# Mutating an antibody against a streptococcal DUF1310 protein

The target, a DUF1310 family protein from Streptococcus: MKLFLWILVGFLFFNSLSDRKKVKQLQARVKKLQKTTKGENQMSVLLKELIGSKAKIRFDEEFSIAYEYTILAVDEEWVKISRELANGEIETKLVRVDNIIDLSF

The starting antibody Fv: VH: EVQLVQSGAEVKKPGESLKISCKGSGYGLTDLVIGWVRQMPGKGLEWMGLIDVPESVTEYSPSFQGQVTISADKSITTAYLQWSSLKASDTAMYYCARVYRKRGGALDSWGQGTLVTVSS VL: DIVMTQTPLSSPVTLGQPASISCRSSQSFSSPKSLRYLSWLQQRPGQPPRLLIYEVSKRFSGVPDRFSGSGAGTDFTLKISRVEAEDVGVYYCMQTLQYPLTFGGGTKVEIK

Computed backbone of the complex, before any changes:
């Protein structure tokens, strides 16, 4: 009984939010999730397990070499990584998970 | 334009070590990536691996992992291919080529080749 | 590993006639960006290879316009519109999409 009232209230609030802008935003979110479902799910889970570890990563850019990075932080869309360059400087960057085309550890 | 000059032909016996070189010259050498390619007599091209010369970062084909060593000396813009113990089956032509990132990793400049002959 | 399969193995051609070389990959170049990773090489007799075509269809510097490349997905083609005597040699496709990088088995073009 209380569940049906909650569902009804939810549907009424959804209908009252029938702004065309909000509908477009929801459609964009669904399209984004569908685009990344297979690859992002597996890669993000793996990368989260590798936080603090080193991995060889190649990105989808003009021909990229698989450099060794330390994985600093990961969320659903982004990974924060670092590498010590040959000149001693530390390169730190935030890259999209879906730009990873090769990973080994 | 990058030009690649390889060391001369080698005649070796099984069990001997060997280190061959590929020296880059010309303009735009700041991010040189060198790949090594084997061509056995009468056969096609085989990818061996590559090295980012400034960073000394390598990638090996699985078929060659542990069989050869790829190294570089960035101070003279030179890549090396090295065997600790040659086999008769290592008899081949060995090419170096520049792996050019802005052309999708295409091999846009080639050395003249180093013929390695390994026989008793 | 991505296997690159070339056909024909040998292509004897009359001077001035066209030649067509096929390269099929074991994995699809499914995104627009992945097409950057397909190139063609020529190896004339007794010479090192040289780059002809990169990114499927772009002619490298100094390559005559009788050479053209096309394709998508798994199927790629190199065409020579009018074969000349200097075109004799072995042609290789190459993928740089995945490690290890791999070549096709080669297609020998010769004058009959």
């Amino acid at each position: 009984m209380k569940l049906f009232l909650w569902i009804l209230v939810g549907f009424l609030f959804f209908n009252s939010l029938s702004d065309r802008k909000k509908v477009k935003q929801l459609q964009a979110r669904v399209k984004k999730l569908q685009k990344t479902t297979k690859g992002e799910n597996q890669m993000s889970v793996l990368l989260k397990e590798l936080i603090g570890s080193k991995a060889k990563i190649r990105f989808d850019e003009e021909f990229s070499i698989a450099y060794e990075y330390t994985i600093l932080a990961v969320d659903e869309e982004w990974v924060k990584i670092s590498r010590e360059l040959a000149n001693g400087e530390i390169e730190t960057k935030l890259v999209r998970v879906d730009n990873i085309i090769d990973l080994s550890f | 334009e990058v030009q690649l000059v390889q060391s001369g032909a080698e005649v070796k016996k099984p069990g001997e070590s060997l280190k061959i070189s590929c020296k880059g010259s010309g303009y735009g050498l700041t991010d040189l990536v060198i790949g090594w390619v084997r061509q056995m007599p009468g056969k096609g091209l085989e990818w061996m691996g590559l090295i980012d010369v400034p960073e000394s970062v390598t990638e090996y084909s699985p078929s060659f992992q542990g069989q050869v060593t790829i190294s570089a000396d960035k101070s003279i813009t030179t890549a090396y291919l090295q065997w600790s113990s040659l086999k008769a089956s290592d008899t081949a032509m060995y090419y170096c080529a520049r792996v050019y990132r802005k052309r999708g990793g295409a091999l846009d400049s080639w050395g003249q080749g180093t013929l390695v002959t390994v026989s008793s | 590993d991505i296997v690159m399969t070339q056909t024909p193995l040998s292509s004897p051609v009359t001077l001035g006639q066209p030649a067509s070389i096929s390269c099929r990959s074991s994995q699809s170049f499914s995104s627009p960006k992945s097409l950057r990773y397909l190139s063609w090489l020529q190896q004339r007799p007794g010479q090192p290879p040289r780059l002809l075509i990169y990114e499927v269809s772009k002619r490298f510097s100094g390559v005559p316009d009788r050479f053209s490349g096309s394709g998508a997905g798994t199927d790629f083609t190199l065409k020579i519109s009018r074969v000349e005597a200097e075109d004799v040699g072995v042609y290789y496709c190459m993928q740089t999409l995945q490690y290890p990088l791999t070549f096709g088995g080669g297609t020998k073009v010769e004058i009959k």

The site is the target's Asp60–Ala66 loop, with nearby Arg58, Tyr67, Arg83, Leu85 and Ala86. Binder residues are marked VH or VL, unmarked residues belong to the target, and numbering is sequential along each chain. All structures and binding outcomes here are computed, not measured. Each design modifies the baseline, the best design so far.

## VL Tyr37Arg/Tyr99Ile

Problem: Is predicted binding impaired by VL Tyr37Arg/Tyr99Ile?

Solution: Not at all; it is enhanced, and this becomes the baseline. VL Arg37 gives up tyrosine's hydrogen bond to Asp60 but engages Glu62 as well as the Glu61 backbone, plausibly suiting this acidic stretch. VL Ile99 sheds tyrosine's contacts with Phe63, Ser64 and Ala66, while VH Glu59 gains a salt bridge to Arg58 and contacts with Ile65 and Ala66. Neither mutation can be credited alone.

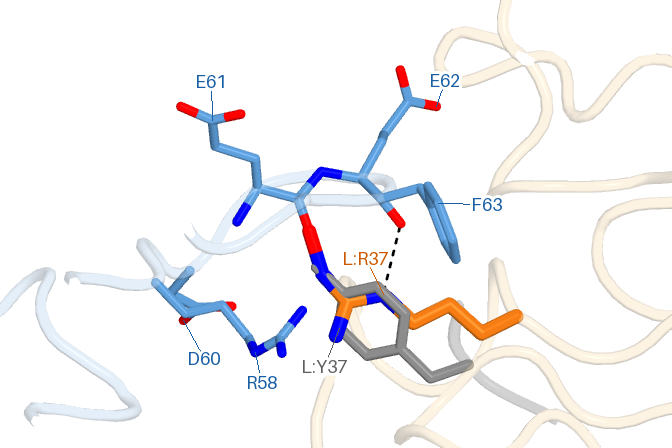
VL Tyr37Arg beside Arg58 and Asp60–Phe63, with the old side chain gray, the new one orange and target residues blue. These views use one predicted model apiece and draw its polar contacts as dashes; some don't hold up in repeat predictions, and the text doesn't count them.

## VH Glu55Asp/Gly104Ser

Problem: Suppose we swap in VH Glu55Asp/Gly104Ser. Is that an upgrade?

Solution: No, a predicted downgrade. VH Asp55 keeps the Arg83 salt bridge but loses glutamate's packing against Leu85 and Ala86 and its hydrogen bond to the Ala86 backbone. A new hydrogen bond from VH Ser104 to Glu62 apparently does not compensate.

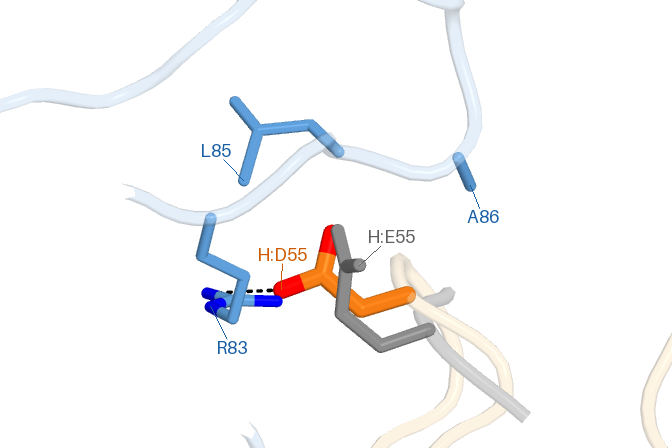
VH Glu55Asp beside Arg83, Leu85 and Ala86.

## VH Val57Gln/Val99Tyr/Gly105Gln

Problem: Can you judge whether VH Val57Gln/Val99Tyr/Gly105Gln makes a better or a worse binder?

Solution: A far worse one, by prediction. VH Gln57 still rests against Tyr67, but VH Tyr99 loses valine's contact with Phe63, and VH Gln105 finds no lasting partner. VL Lys33 and VL Arg37 also lose contacts with the acidic stretch. Added bulk near Phe63 may displace the loop.

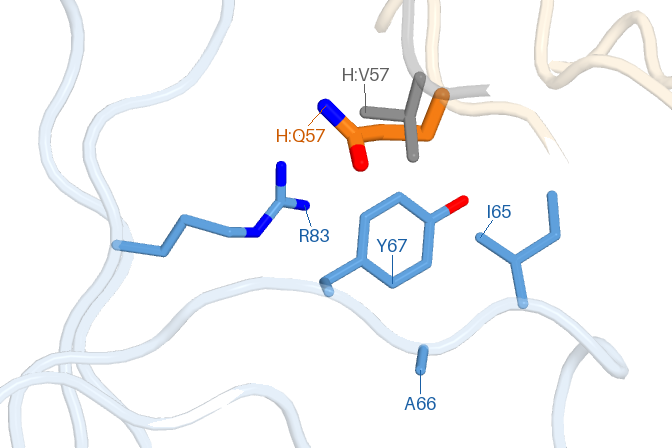
VH Val57Gln beside Ile65, Ala66, Tyr67 and Arg83.

## VH Glu55Asp

Problem: Does VH Glu55Asp alone show enhanced predicted affinity over the baseline?

Solution: No, diminished. The Arg83 salt bridge again survives while the Leu85 and Ala86 contacts go, and VH Glu59 loses its bridge to Arg58. Aspartate has the same charge but one methylene fewer, suggesting that reach matters here.

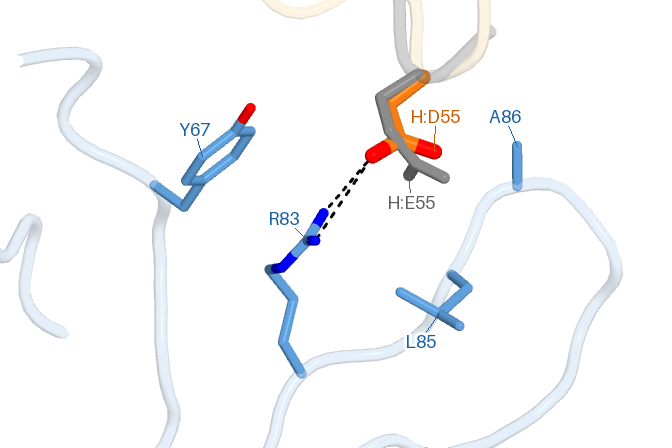
VH Glu55Asp beside Tyr67, Arg83, Leu85 and Ala86.

## VL Arg37Lys

Problem: Consider VL Arg37Lys. Does it raise, lower or preserve modelled binding?

Solution: It raises it, and the mutation joins the baseline. Lysine retains the positive charge, the Glu61 backbone hydrogen bond and the packing against Glu62, but drops the bond to the Glu62 backbone. These contacts do not explain the gain.

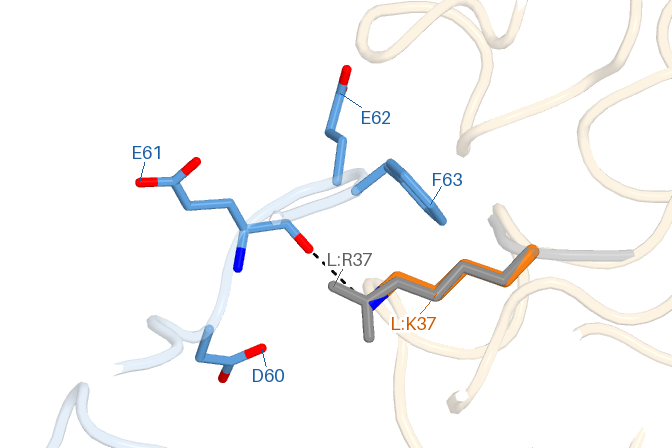
VL Arg37Lys beside Asp60, Glu61, Glu62 and Phe63.

## VH Arg101Ile/Lys102His

Problem: Is computed binding impaired by VH Arg101Ile/Lys102His?

Solution: Yes, impaired. VH Ile101 still lies against Phe63, but a hydrocarbon side chain cannot replace arginine's hydrogen bond to Tyr67. VH His102, like the lysine, only grazes Glu62, and VL Lys33 loses its salt bridge to Asp60. Lost polar contacts and reduced positive charge may both contribute.

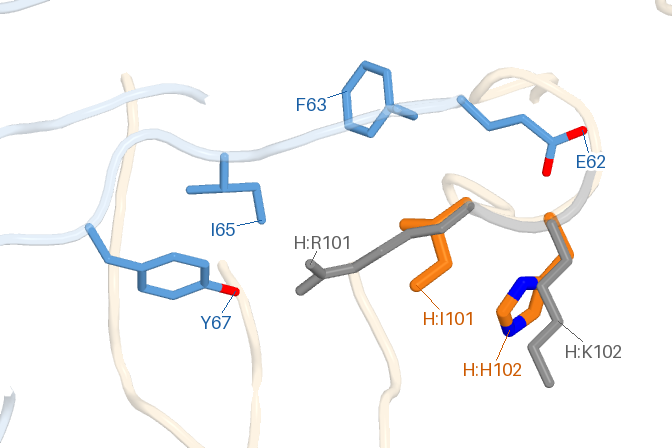
VH Arg101Ile/Lys102His beside Glu62, Phe63, Ile65 and Tyr67.

## VH Asp52Ile / VL Lys37His

Problem: Suppose we introduce VH Asp52Ile / VL Lys37His. Is that an upgrade?

Solution: No, a steep predicted downgrade. In the baseline, VH Asp52 hydrogen-bonds to Tyr67 and VL Lys37 to the Glu61 backbone. Isoleucine's side chain cannot hydrogen-bond, and histidine is mostly neutral, so both sites may suffer. The complex is too uncertain for its contacts to be described.

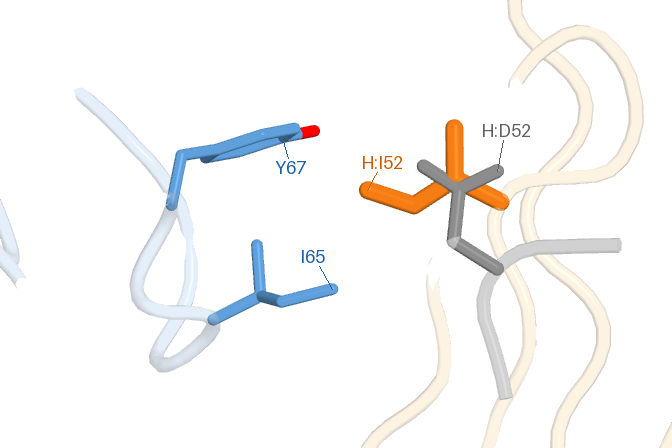
VH Asp52Ile beside Ile65 and Tyr67.

## VH Glu55Leu

Problem: Would you expect VH Glu55Leu to make a better or a worse binder?

Solution: A much worse one, in the model. Leucine leans on Tyr67 and Ala86 but forfeits the Arg83 salt bridge and the Ala86 backbone hydrogen bond. Alongside the milder loss with aspartate, this suggests the position needs both charge and length.

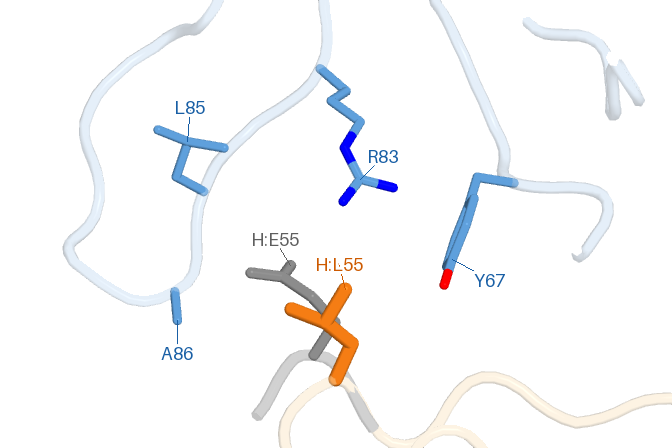
VH Glu55Leu beside Tyr67, Arg83, Leu85 and Ala86.

## VH Glu55Val/Glu59Tyr / VL Arg36Ile

Problem: Does the VH Glu55Val/Glu59Tyr / VL Arg36Ile variant show enhanced predicted affinity?

Solution: No, greatly diminished. The replaced residues form salt bridges with Arg83, Arg58 and Glu62, respectively, and every replacement is uncharged. That is a plausible cause, though the binder cannot be reliably placed on the target.

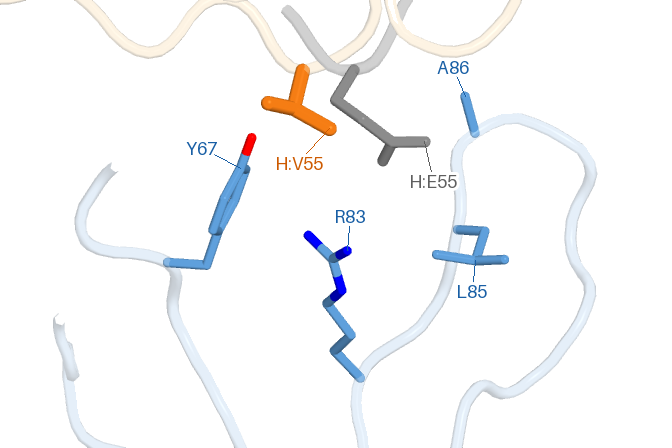
VH Glu55Val beside Tyr67, Arg83, Leu85 and Ala86.

## VH Val57Leu/Thr58Val / VL Arg36His

Problem: Consider VH Val57Leu/Thr58Val / VL Arg36His. Does modelled binding rise, fall or hold?

Solution: It falls sharply. VH Leu57 reaches Ile65 as well as Tyr67, while VH Val58 loses threonine's faint contact with Lys56. VL His36 gives up arginine's Glu62 salt bridge, and the bridges from VH Glu59 to Arg58 and VL Lys33 to Asp60 also vanish. Extra packing seems a poor exchange.

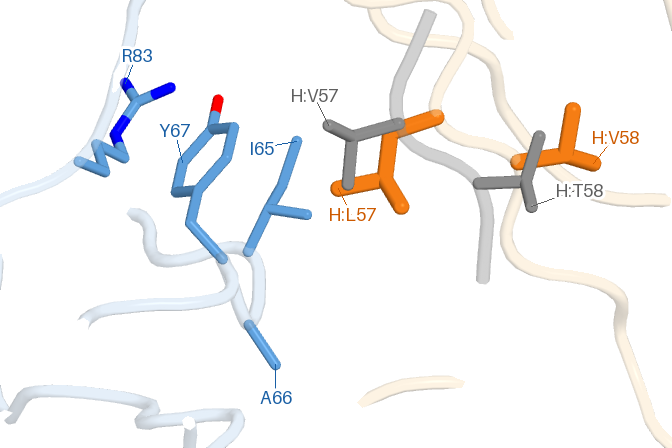
VH Val57Leu/Thr58Val beside Ile65, Ala66, Tyr67 and Arg83.

## VH Gly105Asp

Problem: Is predicted binding impaired by VH Gly105Asp?

Solution: Yes. Aspartate presses against Phe63, which glycine only brushes, while VL Thr96 loses that ring and VL Lys37 loses its Glu61 backbone bond. A carboxylate probably sits poorly against a hydrophobic ring in an already acidic loop.

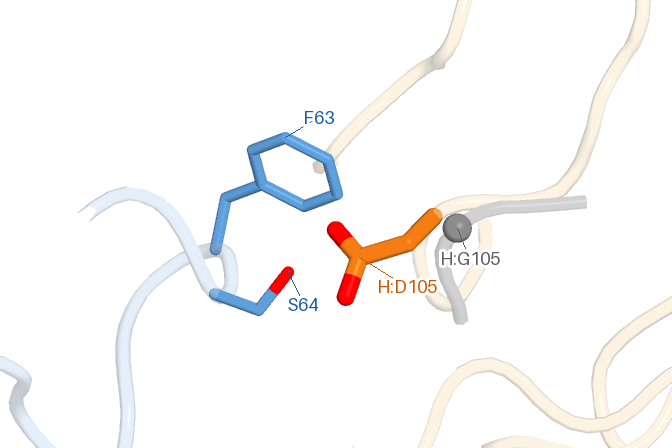
VH Gly105Asp beside Phe63 and Ser64.

## VH Asp52Glu/Arg101Tyr/Lys102Gln

Problem: Suppose we swap in VH Asp52Glu/Arg101Tyr/Lys102Gln. Is that an upgrade?

Solution: No, a large computed downgrade. VH Glu52 keeps its Tyr67 contacts and adds Ile65, and VH Gln102 remains marginal to Glu62. VH Tyr101 holds Phe63 but loses arginine's hydrogen bond to Tyr67. As with VH Arg101Ile/Lys102His, that bond and two positive charges disappear together, possibly explaining part of the loss.

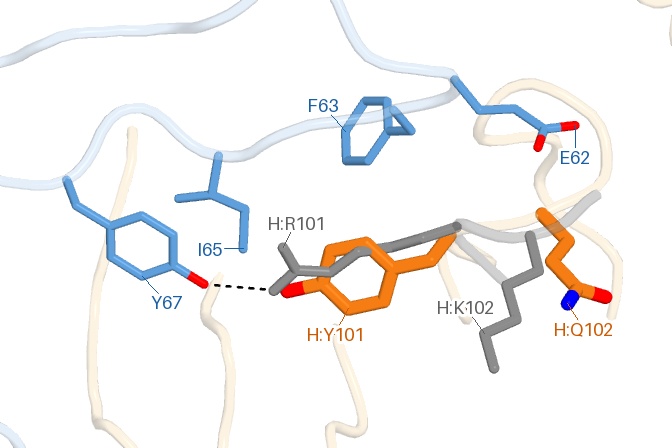
VH Arg101Tyr/Lys102Gln beside Glu62, Phe63, Ile65 and Tyr67.

## VH Gly104His

Problem: Can you assess whether VH Gly104His makes a better or a worse binder?

Solution: Neither; predicted binding stays comparable, and the baseline stands. Where glycine hardly meets the loop, histidine rests on Glu62 and hydrogen-bonds to its backbone. VL Lys37 loses its own Glu62 packing, however, so the changes may cancel.

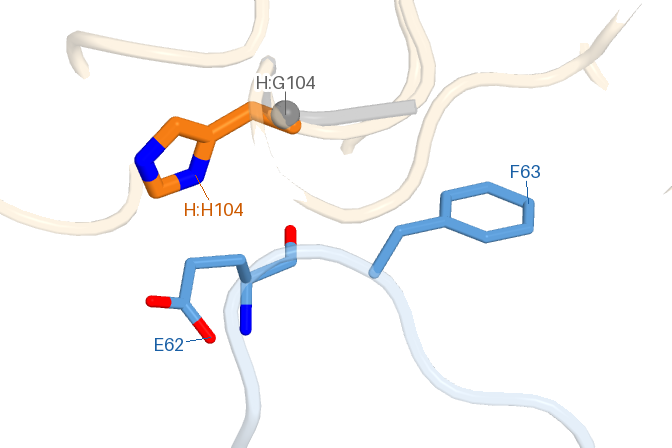
VH Gly104His beside Glu62 and Phe63.

## VH Pro54Gln / VL Lys37Tyr/Ile99Tyr

Problem: Does VH Pro54Gln / VL Lys37Tyr/Ile99Tyr enhance modelled affinity over the baseline?

Solution: No, it greatly diminishes it. VH Gln54, like proline, skims Ala86, and VL Tyr37 loses lysine's hold on Glu61 and Glu62. VL Tyr99 regains Arg58, Phe63 and Ser64, while VH Glu59 loses Arg58, Ile65 and Ala66. This mirrors the first design, suggesting that VL Tyr99 and VH Glu59 compete for one patch.

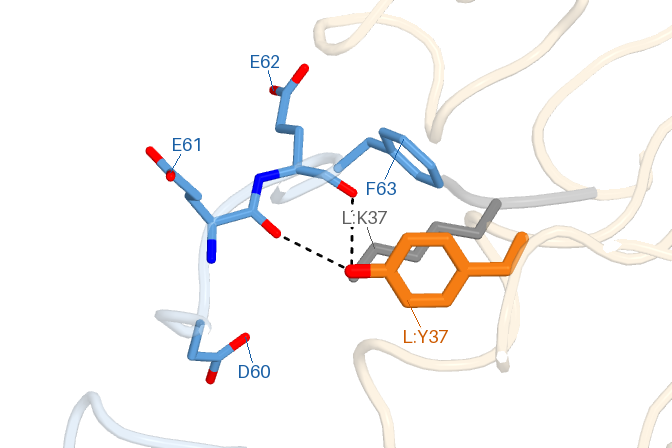
VL Lys37Tyr beside Asp60, Glu61, Glu62 and Phe63.

## VH Thr30Asn/Pro54Ala / VL Lys37Tyr

Problem: Consider VH Thr30Asn/Pro54Ala / VL Lys37Tyr. Does it raise, lower or preserve predicted binding?

Solution: It lowers it. Neither VH position makes substantial contact before or after. VL Tyr37 keeps lysine's contacts and adds a Glu62 backbone bond, and VH Arg101 gains contacts with Phe63 and Ile65. The contacts leave the decline unexplained; lost charge or lost proline rigidity might contribute.

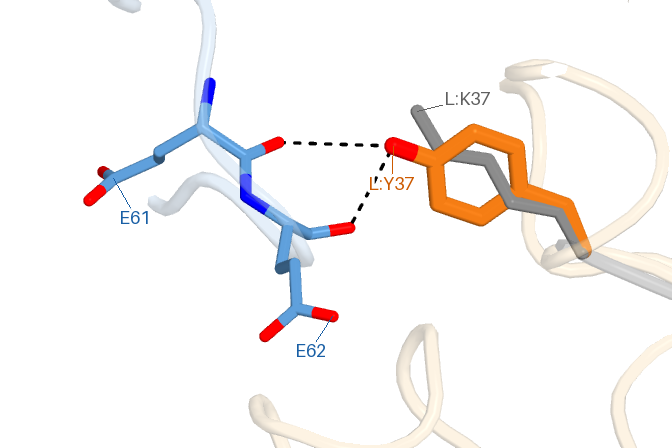
VL Lys37Tyr beside Glu61 and Glu62, with the old binder overlaid on the new pose.

## VH Val99Ile/Gly104Tyr / VL Arg36Tyr

Problem: Is computed binding impaired by VH Val99Ile/Gly104Tyr / VL Arg36Tyr?

Solution: No, it is enhanced, and all three mutations are kept. VH Ile99 preserves the Phe63 contact with a slightly larger side chain, and VH Tyr104 lies against Glu62, which glycine scarcely reaches. VL Tyr36 has no stable contact, so arginine's Glu62 salt bridge goes, as does the bridge from VL Lys33 to Asp60. Better packing may outweigh these losses, but the individual effects are unresolved.

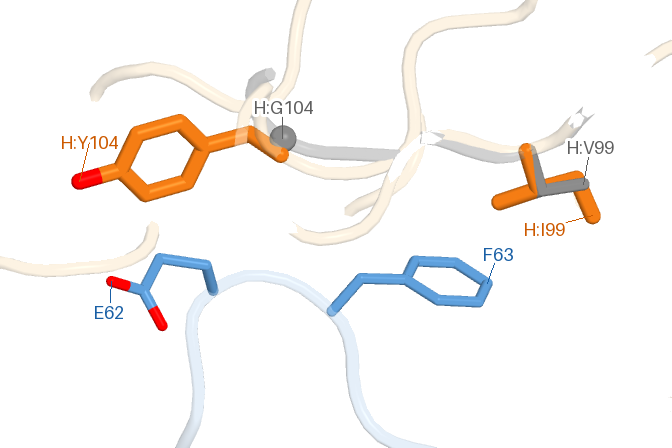
VH Val99Ile/Gly104Tyr beside Glu62 and Phe63, with the old binder overlaid on the new pose.

## The resulting design

The best design carries VH Val99Ile/Gly104Tyr and VL Arg36Tyr/Tyr37Lys/Tyr99Ile. It is predicted to bind far better than the start, with a confidently modelled interface.

Its sequence: VH: EVQLVQSGAEVKKPGESLKISCKGSGYGLTDLVIGWVRQMPGKGLEWMGLIDVPESVTEYSPSFQGQVTISADKSITTAYLQWSSLKASDTAMYYCARIYRKRYGALDSWGQGTLVTVSS VL: DIVMTQTPLSSPVTLGQPASISCRSSQSFSSPKSLYKLSWLQQRPGQPPRLLIYEVSKRFSGVPDRFSGSGAGTDFTLKISRVEAEDVGVYYCMQTLQIPLTFGGGTKVEIK

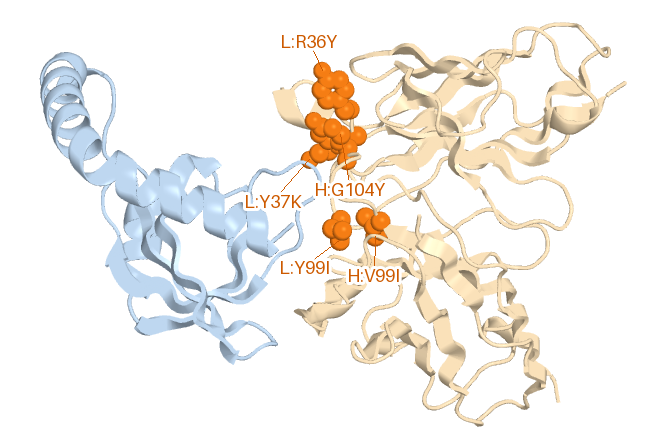
The whole complex, with the target pale blue, the binder pale orange and side chains that differ from the start as orange spheres.

## What this target wants

The predictions favor a largely aliphatic cradle for Phe63 and Ile65, built from VH Val33, VH Leu50, VH Ile99, VL Thr96 and VL Leu101. Beside it, Tyr67 takes packing from VH Val57 and hydrogen bonds from VH Asp52 and VH Arg101.

Around this core, they favor complementary charges: VH Glu55 for Arg83, long enough to reach Ala86; VH Glu59 for Arg58, apparently given room by VL Ile99; and lysine over arginine at VL 37 for Glu61 and Glu62. VH 104 tolerates an aromatic ring against Glu62.

They argue against shortening or neutralizing VH Glu55 and against aspartate at VH 105. Less certainly, since these mutations come in combinations, they disfavor tyrosine at position 99 of either chain, a hydrophobic residue at VH 52, and removing positive charge from VL 37 or from VH 101 and VH 102.